# Designing a minibinder for phosphoenolpyruvate--glycerone phosphotransferase

Our target is phosphoenolpyruvate--glycerone phosphotransferase from the Terrabacteria group.

Target sequence: MVGIVLVSHSPRIAEGTLDLVKQMVGDKVPIEIAAGTADGRLGTDAAAIERKIRKVHEGDGVLVMVDLGSAVLSAEFAIENLGEPLKSATVIADAPFVEGTVAAAIEASFGKSLAEVRAAAEGVKAYSKLG

Starting binder sequence: RKLSEKEKREALKDIISRLIEIMKKNGNDGFSELIDVLKEIKKSLDSISDEDVKELQHGITKIALKAL

Every structure and binding effect we discuss is a computational prediction, not an experimental measurement.

## 1. Binder positions 14 and 60

We begin with D to V at position 14, in helix 1, and I to M at position 60, in helix 3. Predicted affinity is essentially unchanged. D14 forms a salt bridge with target K28, whereas valine finds no lasting partner. Methionine lies against target F110, as isoleucine does. The salt bridge may therefore be dispensable, although the two substitutions could offset each other. The starting design remains our baseline.

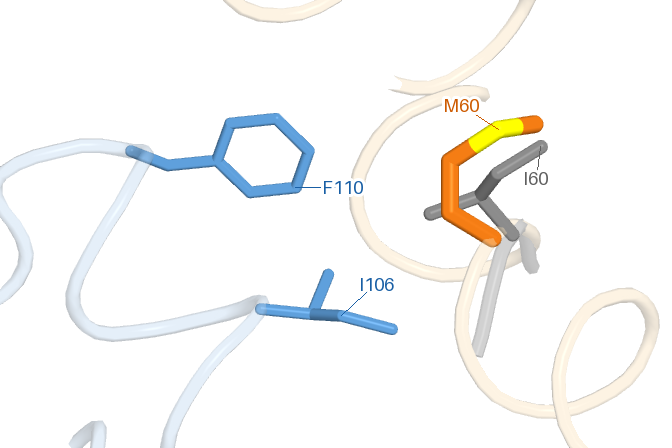
I to M at binder position 60 beside target I106 and F110, with the old side chain gray, the new one orange and target residues blue. Each close-up shows one of several predicted models, with close polar atoms joined by dashes; some don't hold up in repeat predictions, and the text doesn't count them.

## 2. Binder positions 12 and 15

Within helix 1, we try L to K at position 12 and I to H at position 15. Predicted binding is far weaker. In the baseline, both residues touch target F110, and I15 also reaches target I106. The variant cannot be placed reliably, so we have no new contacts to read. A charge and a polar ring probably suit this greasy surface poorly, and we keep neither.

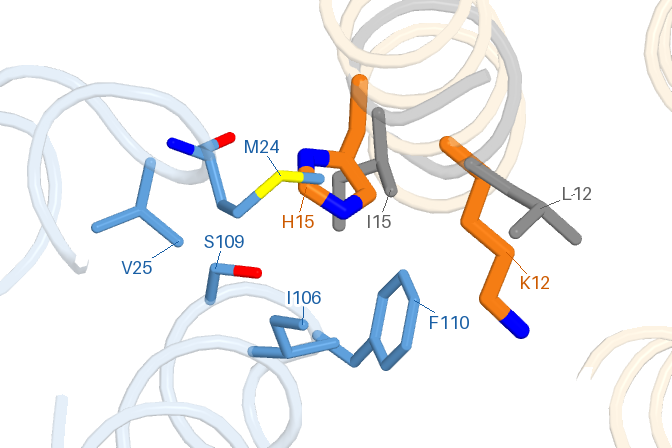
L to K at position 12 and I to H at position 15, overlaid on the earlier pose near target M24, I106 and F110.

## 3. Binder positions 1 and 3

In the N-terminal loop, we make R to S at position 1 and L to Y at position 3. Predicted affinity increases. Serine hydrogen-bonds to target D60, as the arginine's backbone did. Tyrosine keeps leucine's contacts with target F110 and G111, and adds both packing against target S109 and a hydrogen bond to its backbone. A ring with a polar tip plausibly suits this spot, though we cannot separate its contribution from serine's. Both substitutions enter the baseline.

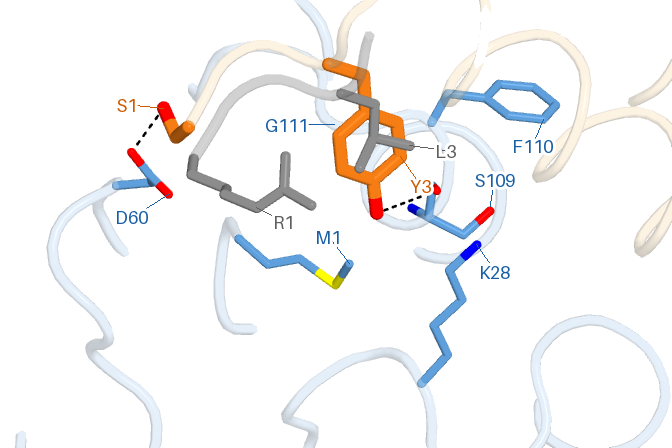
R to S at position 1 and L to Y at position 3, with target D60, S109, F110 and G111.

## 4. Binder positions 11 and 57

Now take A to S at position 11, in helix 1, and Q to G at position 57, in helix 3. Computed binding goes down sharply. Serine trades alanine's contact with target F110 for a hydrogen bond to the target's S109 backbone, while binder Y3 loses its hold on S109. Glycine gives up glutamine's hydrogen bond to target K112 and only grazes F110, which binder I60 also leaves. Thinner packing around F110 is a likely cause, and glycine may loosen the helix. The baseline stands.

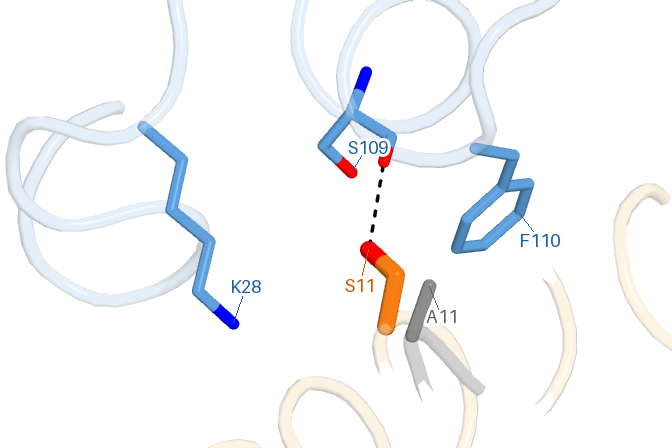
A to S at position 11, near target K28, S109 and F110.

## 5. Binder positions 62 and 65

On helix 3, we try K to W at position 62 and L to Y at position 65. This pair is expected to reduce affinity greatly. Tryptophan rests on target Y127, just as lysine does. Tyrosine retains leucine's contacts with target E99, V102, V124 and Y127, and adds a hydrogen bond to the E99 backbone. The contacts alone do not explain the drop, though the rings may be too bulky. We leave both behind.

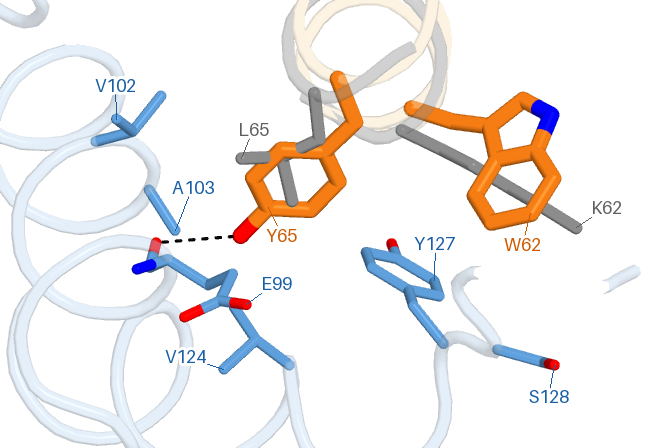
K to W at position 62 and L to Y at position 65, with target E99, V102, V124 and Y127.

## 6. Binder positions 15 and 18

Back in helix 1, we make I to L at position 15 and R to I at position 18. Predicted binding is much weaker. Position 15 still touches target M24 and F110, and position 18 still touches M24. But look further out: binder Y3, A64 and L68 lose packing against target S109, M24 and Q23, respectively. The new shapes may shift how the whole binder sits. We keep the baseline.

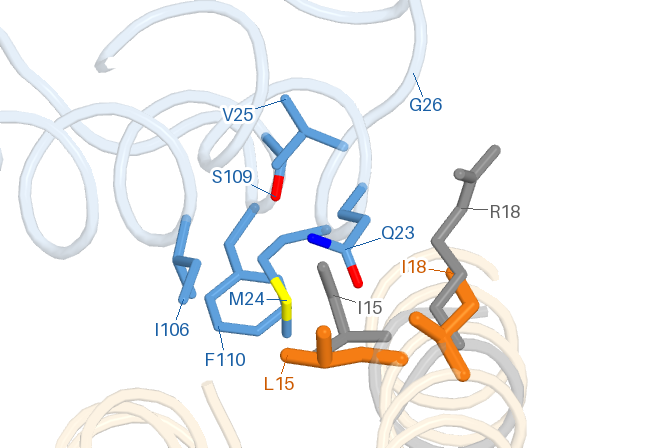
I to L at position 15 and R to I at position 18, with target Q23, M24 and F110.

## 7. Binder positions 11 and 60

With A to N at position 11 and I to L at position 60, predicted affinity decreases. Asparagine leaves target F110, touches target K28 and hydrogen-bonds to the target's S109 backbone. Leucine only brushes F110, where isoleucine sits against it. The added polar contact apparently cannot make up for poorer coverage of that ring, and neither substitution stays.

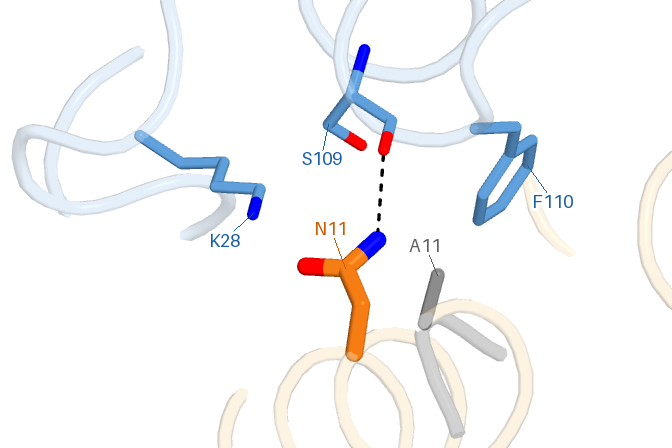
A to N at position 11, beside target K28, S109 and F110.

## 8. Binder positions 18 and 60

Our next step combines R to K at position 18 with I to D at position 60. Computed binding goes down steeply. The original residues meet target M24 and F110, respectively, but the variant has no dependable binding mode. Aspartate is a natural suspect, because burying a charge against an aromatic face is costly, although lysine may share the blame. The baseline is unchanged.

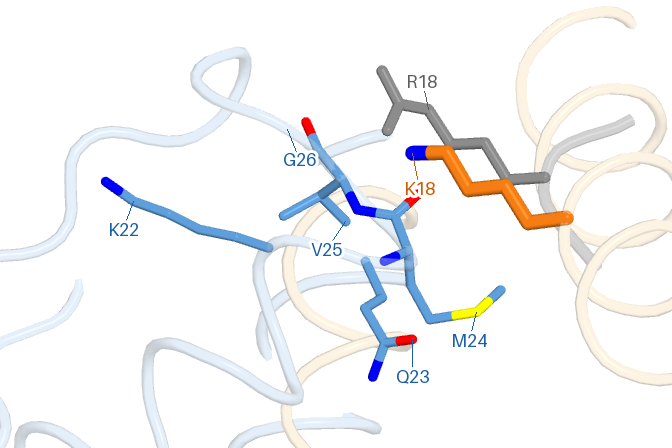
R to K at position 18, superimposed on the earlier pose near target Q23, M24 and V25.

## 9. Binder positions 57 and 62

Consider Q to N at position 57 and K to L at position 62. Predicted binding is weaker. Asparagine still touches target F110 but loses glutamine's hydrogen bond to target K112, presumably because it is shorter. Leucine preserves lysine's contact with target Y127. This hints that reach matters at position 57, and we stay with the baseline.

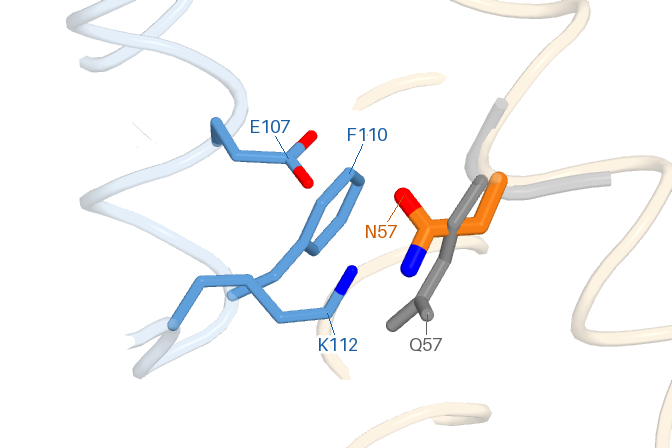
Q to N at position 57, with target E107, F110 and K112.

## 10. Binder positions 62 and 65

Here we pair K to E at position 62 with L to Y at position 65. Predicted affinity decreases substantially. Glutamate loses lysine's contact with target Y127. Tyrosine keeps target V102, V124 and Y127 but exchanges E99 for A103, and binder L68 slips off target Q23. Tyrosine has now accompanied a large predicted loss with different partners, suggesting that leucine fits this site better. We discard the pair.

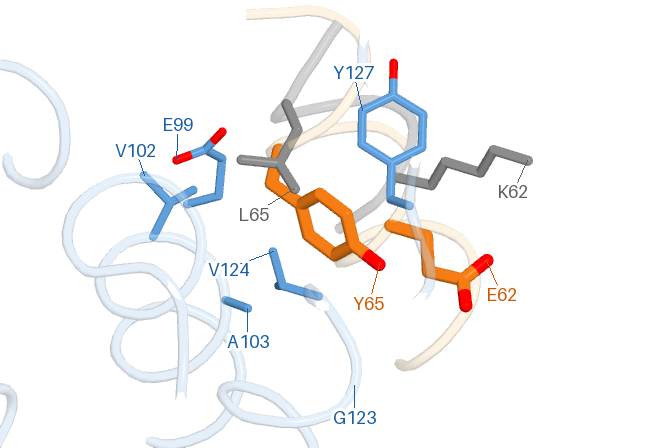
K to E at position 62 and L to Y at position 65, with target E99, V102, A103, V124 and Y127.

## 11. Binder positions 2 and 11

We turn to K to L at position 2, in the N-terminal loop, and A to M at position 11. Computed binding goes down. Leucine contacts target G111 more fully than lysine, and methionine keeps alanine's contact with target F110. However, binder Y3 loses its packing and hydrogen bond at target S109, and binder I15 leaves target M24. Extra bulk may be displacing useful neighbors. The baseline holds.

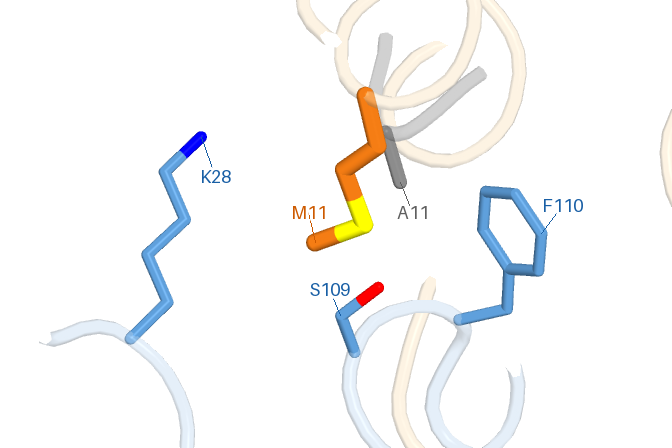
A to M at position 11, near target K28, S109 and F110.

## 12. Binder positions 52 and 57

In helix 3, we make D to K at position 52 and Q to E at position 57. These substitutions are expected to enhance affinity. Position 52 has no lasting contact with the target before or after. Glutamate keeps glutamine's packing against target F110 and turns the hydrogen bond with target K112 into a salt bridge. The same reach with a complementary charge is an attractive explanation, though K52 could help indirectly. We carry both forward.

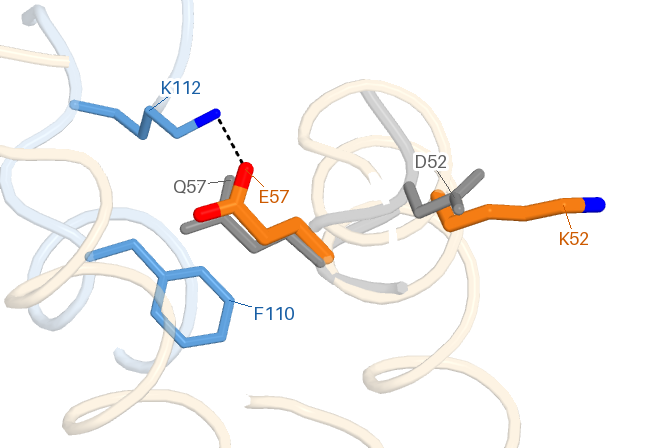
Q to E at position 57 and D to K at position 52, with target F110 and K112.

## 13. Binder positions 3 and 68

At opposite ends of the binder, we try Y to I at position 3 and L to F at position 68. Predicted binding is far weaker. Isoleucine keeps target F110 and G111 but loses tyrosine's packing and hydrogen bond at S109. Binder S1 and K2 also lose backbone hydrogen bonds with the target. In the C-terminal loop, phenylalanine retains target M24 and V102 but drops Q23. Both ends seem less well anchored, and we keep the baseline.

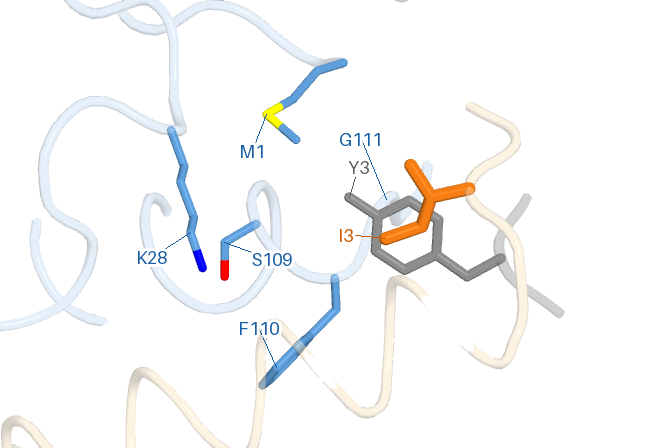
Y to I at position 3, with target S109, F110 and G111.

## 14. Binder positions 15 and 22

Now we make I to V at position 15 and I to V at position 22, both in helix 1. Computed binding goes up. V15 keeps target F110 but lets go of M24, and V22 still meets target Q23. Binder R18 gains packing against target V25 and loses a hydrogen bond to the Q23 backbone, while binder A11 eases off F110. These contacts offer no obvious explanation, though smaller side chains may let the helix settle more comfortably. Both valines join the baseline.

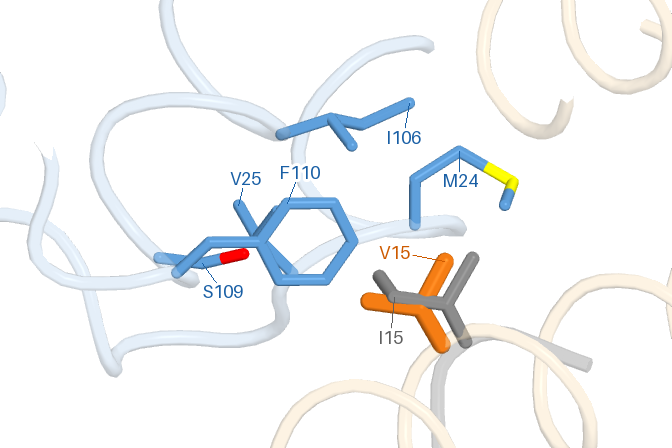
I to V at position 15, with target M24, V25, I106 and F110.

## 15. Binder positions 18 and 59

This step pairs R to K at position 18 with G to A at position 59, in helix 3. Predicted affinity decreases. Lysine keeps arginine's charge and its contact with target M24, but misses target V25. Neither residue at position 59 engages the target steadily. Arginine's longer, broader side chain may be what counts, and the baseline stays.

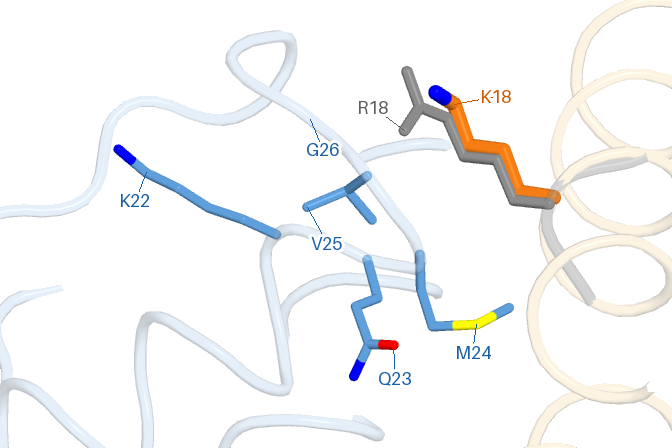
R to K at position 18, beside target Q23, M24 and V25.

## 16. Binder positions 18 and 58

We combine R to K at position 18 with H to T at position 58, in helix 3. The pair is expected to reduce affinity. Lysine again holds target M24 without reaching V25, and position 58 has no stable target contact either way. Seeing the same loss with a different partner strengthens the case for arginine. We adopt neither substitution.

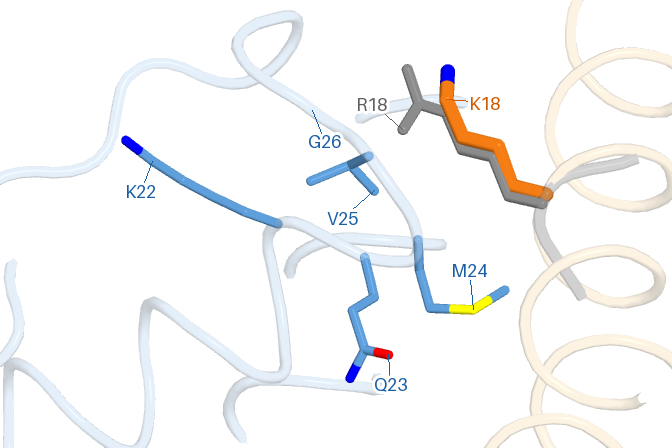
R to K at position 18, with target M24, V25 and G26.

## 17. Binder positions 11 and 65

With A to H at position 11 and L to N at position 65, predicted binding is much weaker. Where alanine only grazes target S109 and F110, histidine contacts both, reaches target K28 and hydrogen-bonds to S109. Binder Y3 loses its own bond there. Asparagine keeps only target E99, abandoning leucine's contacts with V102, V124 and Y127. Uncovering that hydrophobic patch is probably costly. We retain the baseline.

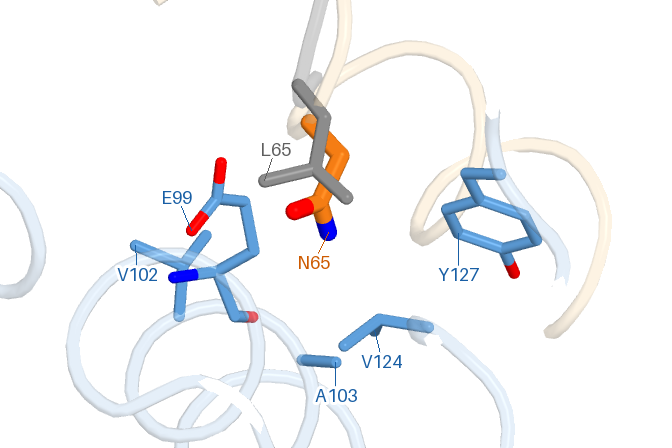
L to N at position 65, with target E99, V102, V124 and Y127.

## 18. Binder positions 11 and 68

We try A to V at position 11 and L to F at position 68. Computed binding goes down. Valine sits more firmly against target F110 than alanine, and phenylalanine adds target L20 to leucine's contacts with Q23, M24 and V102. Yet binder Y3 again loses its hydrogen bond to the target's S109 backbone, which may outweigh the extra packing. The baseline stands.

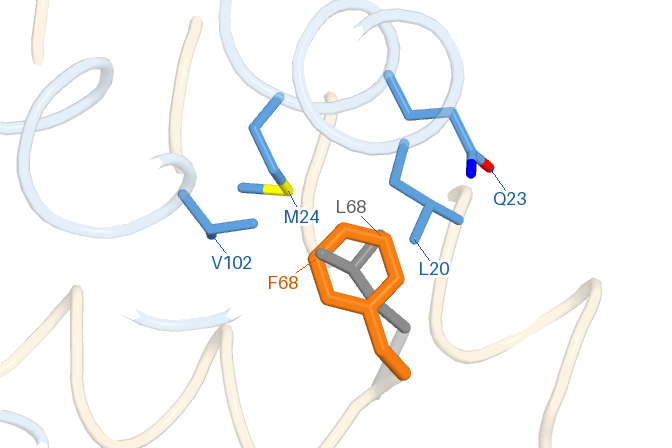
L to F at position 68, with target L20, Q23, M24 and V102.

## What this target wants

Our best design comes from step 14 and carries S1, Y3, V15, V22, K52 and E57. Its interface is modelled with confidence, and its predicted binding is far stronger than the starting design's.

Final binder sequence: SKYSEKEKREALKDVISRLIEVMKKNGNDGFSELIDVLKEIKKSLDSISDEKVKELEHGITKIALKAL

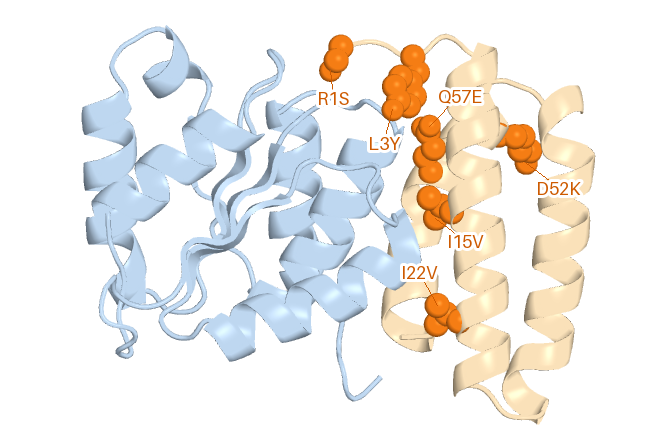
The final complex, with the target pale blue, the binder pale orange and side chains that differ from the start shown as orange spheres.

Because the substitutions come in pairs, individual preferences remain inferences. The predictions favor surrounding target F110 with modest hydrophobic side chains, namely binder L12, V15 and I60. Beside these, they favor tyrosine at position 3, bonding to the target's S109 backbone, and glutamate at position 57, pairing with target K112.

Around target Q23 and M24, binder L19, V22, A64 and L68 supply nonpolar packing, and arginine is preferred at position 18, where it spans target M24 and V25. Further along the surface, the predictions favor leucine at position 65 against target V102, V124 and Y127, supported by binder K62 on Y127 and binder T61 on target A103.

They argue against charged or polar side chains at binder positions 12, 15 and 60, anything larger than alanine at 11, shorter residues at 57, asparagine at 65, and aromatic rings at 65 or 68. Above all, they favor side chains that fit without displacing their neighbors, even over ones that add contacts.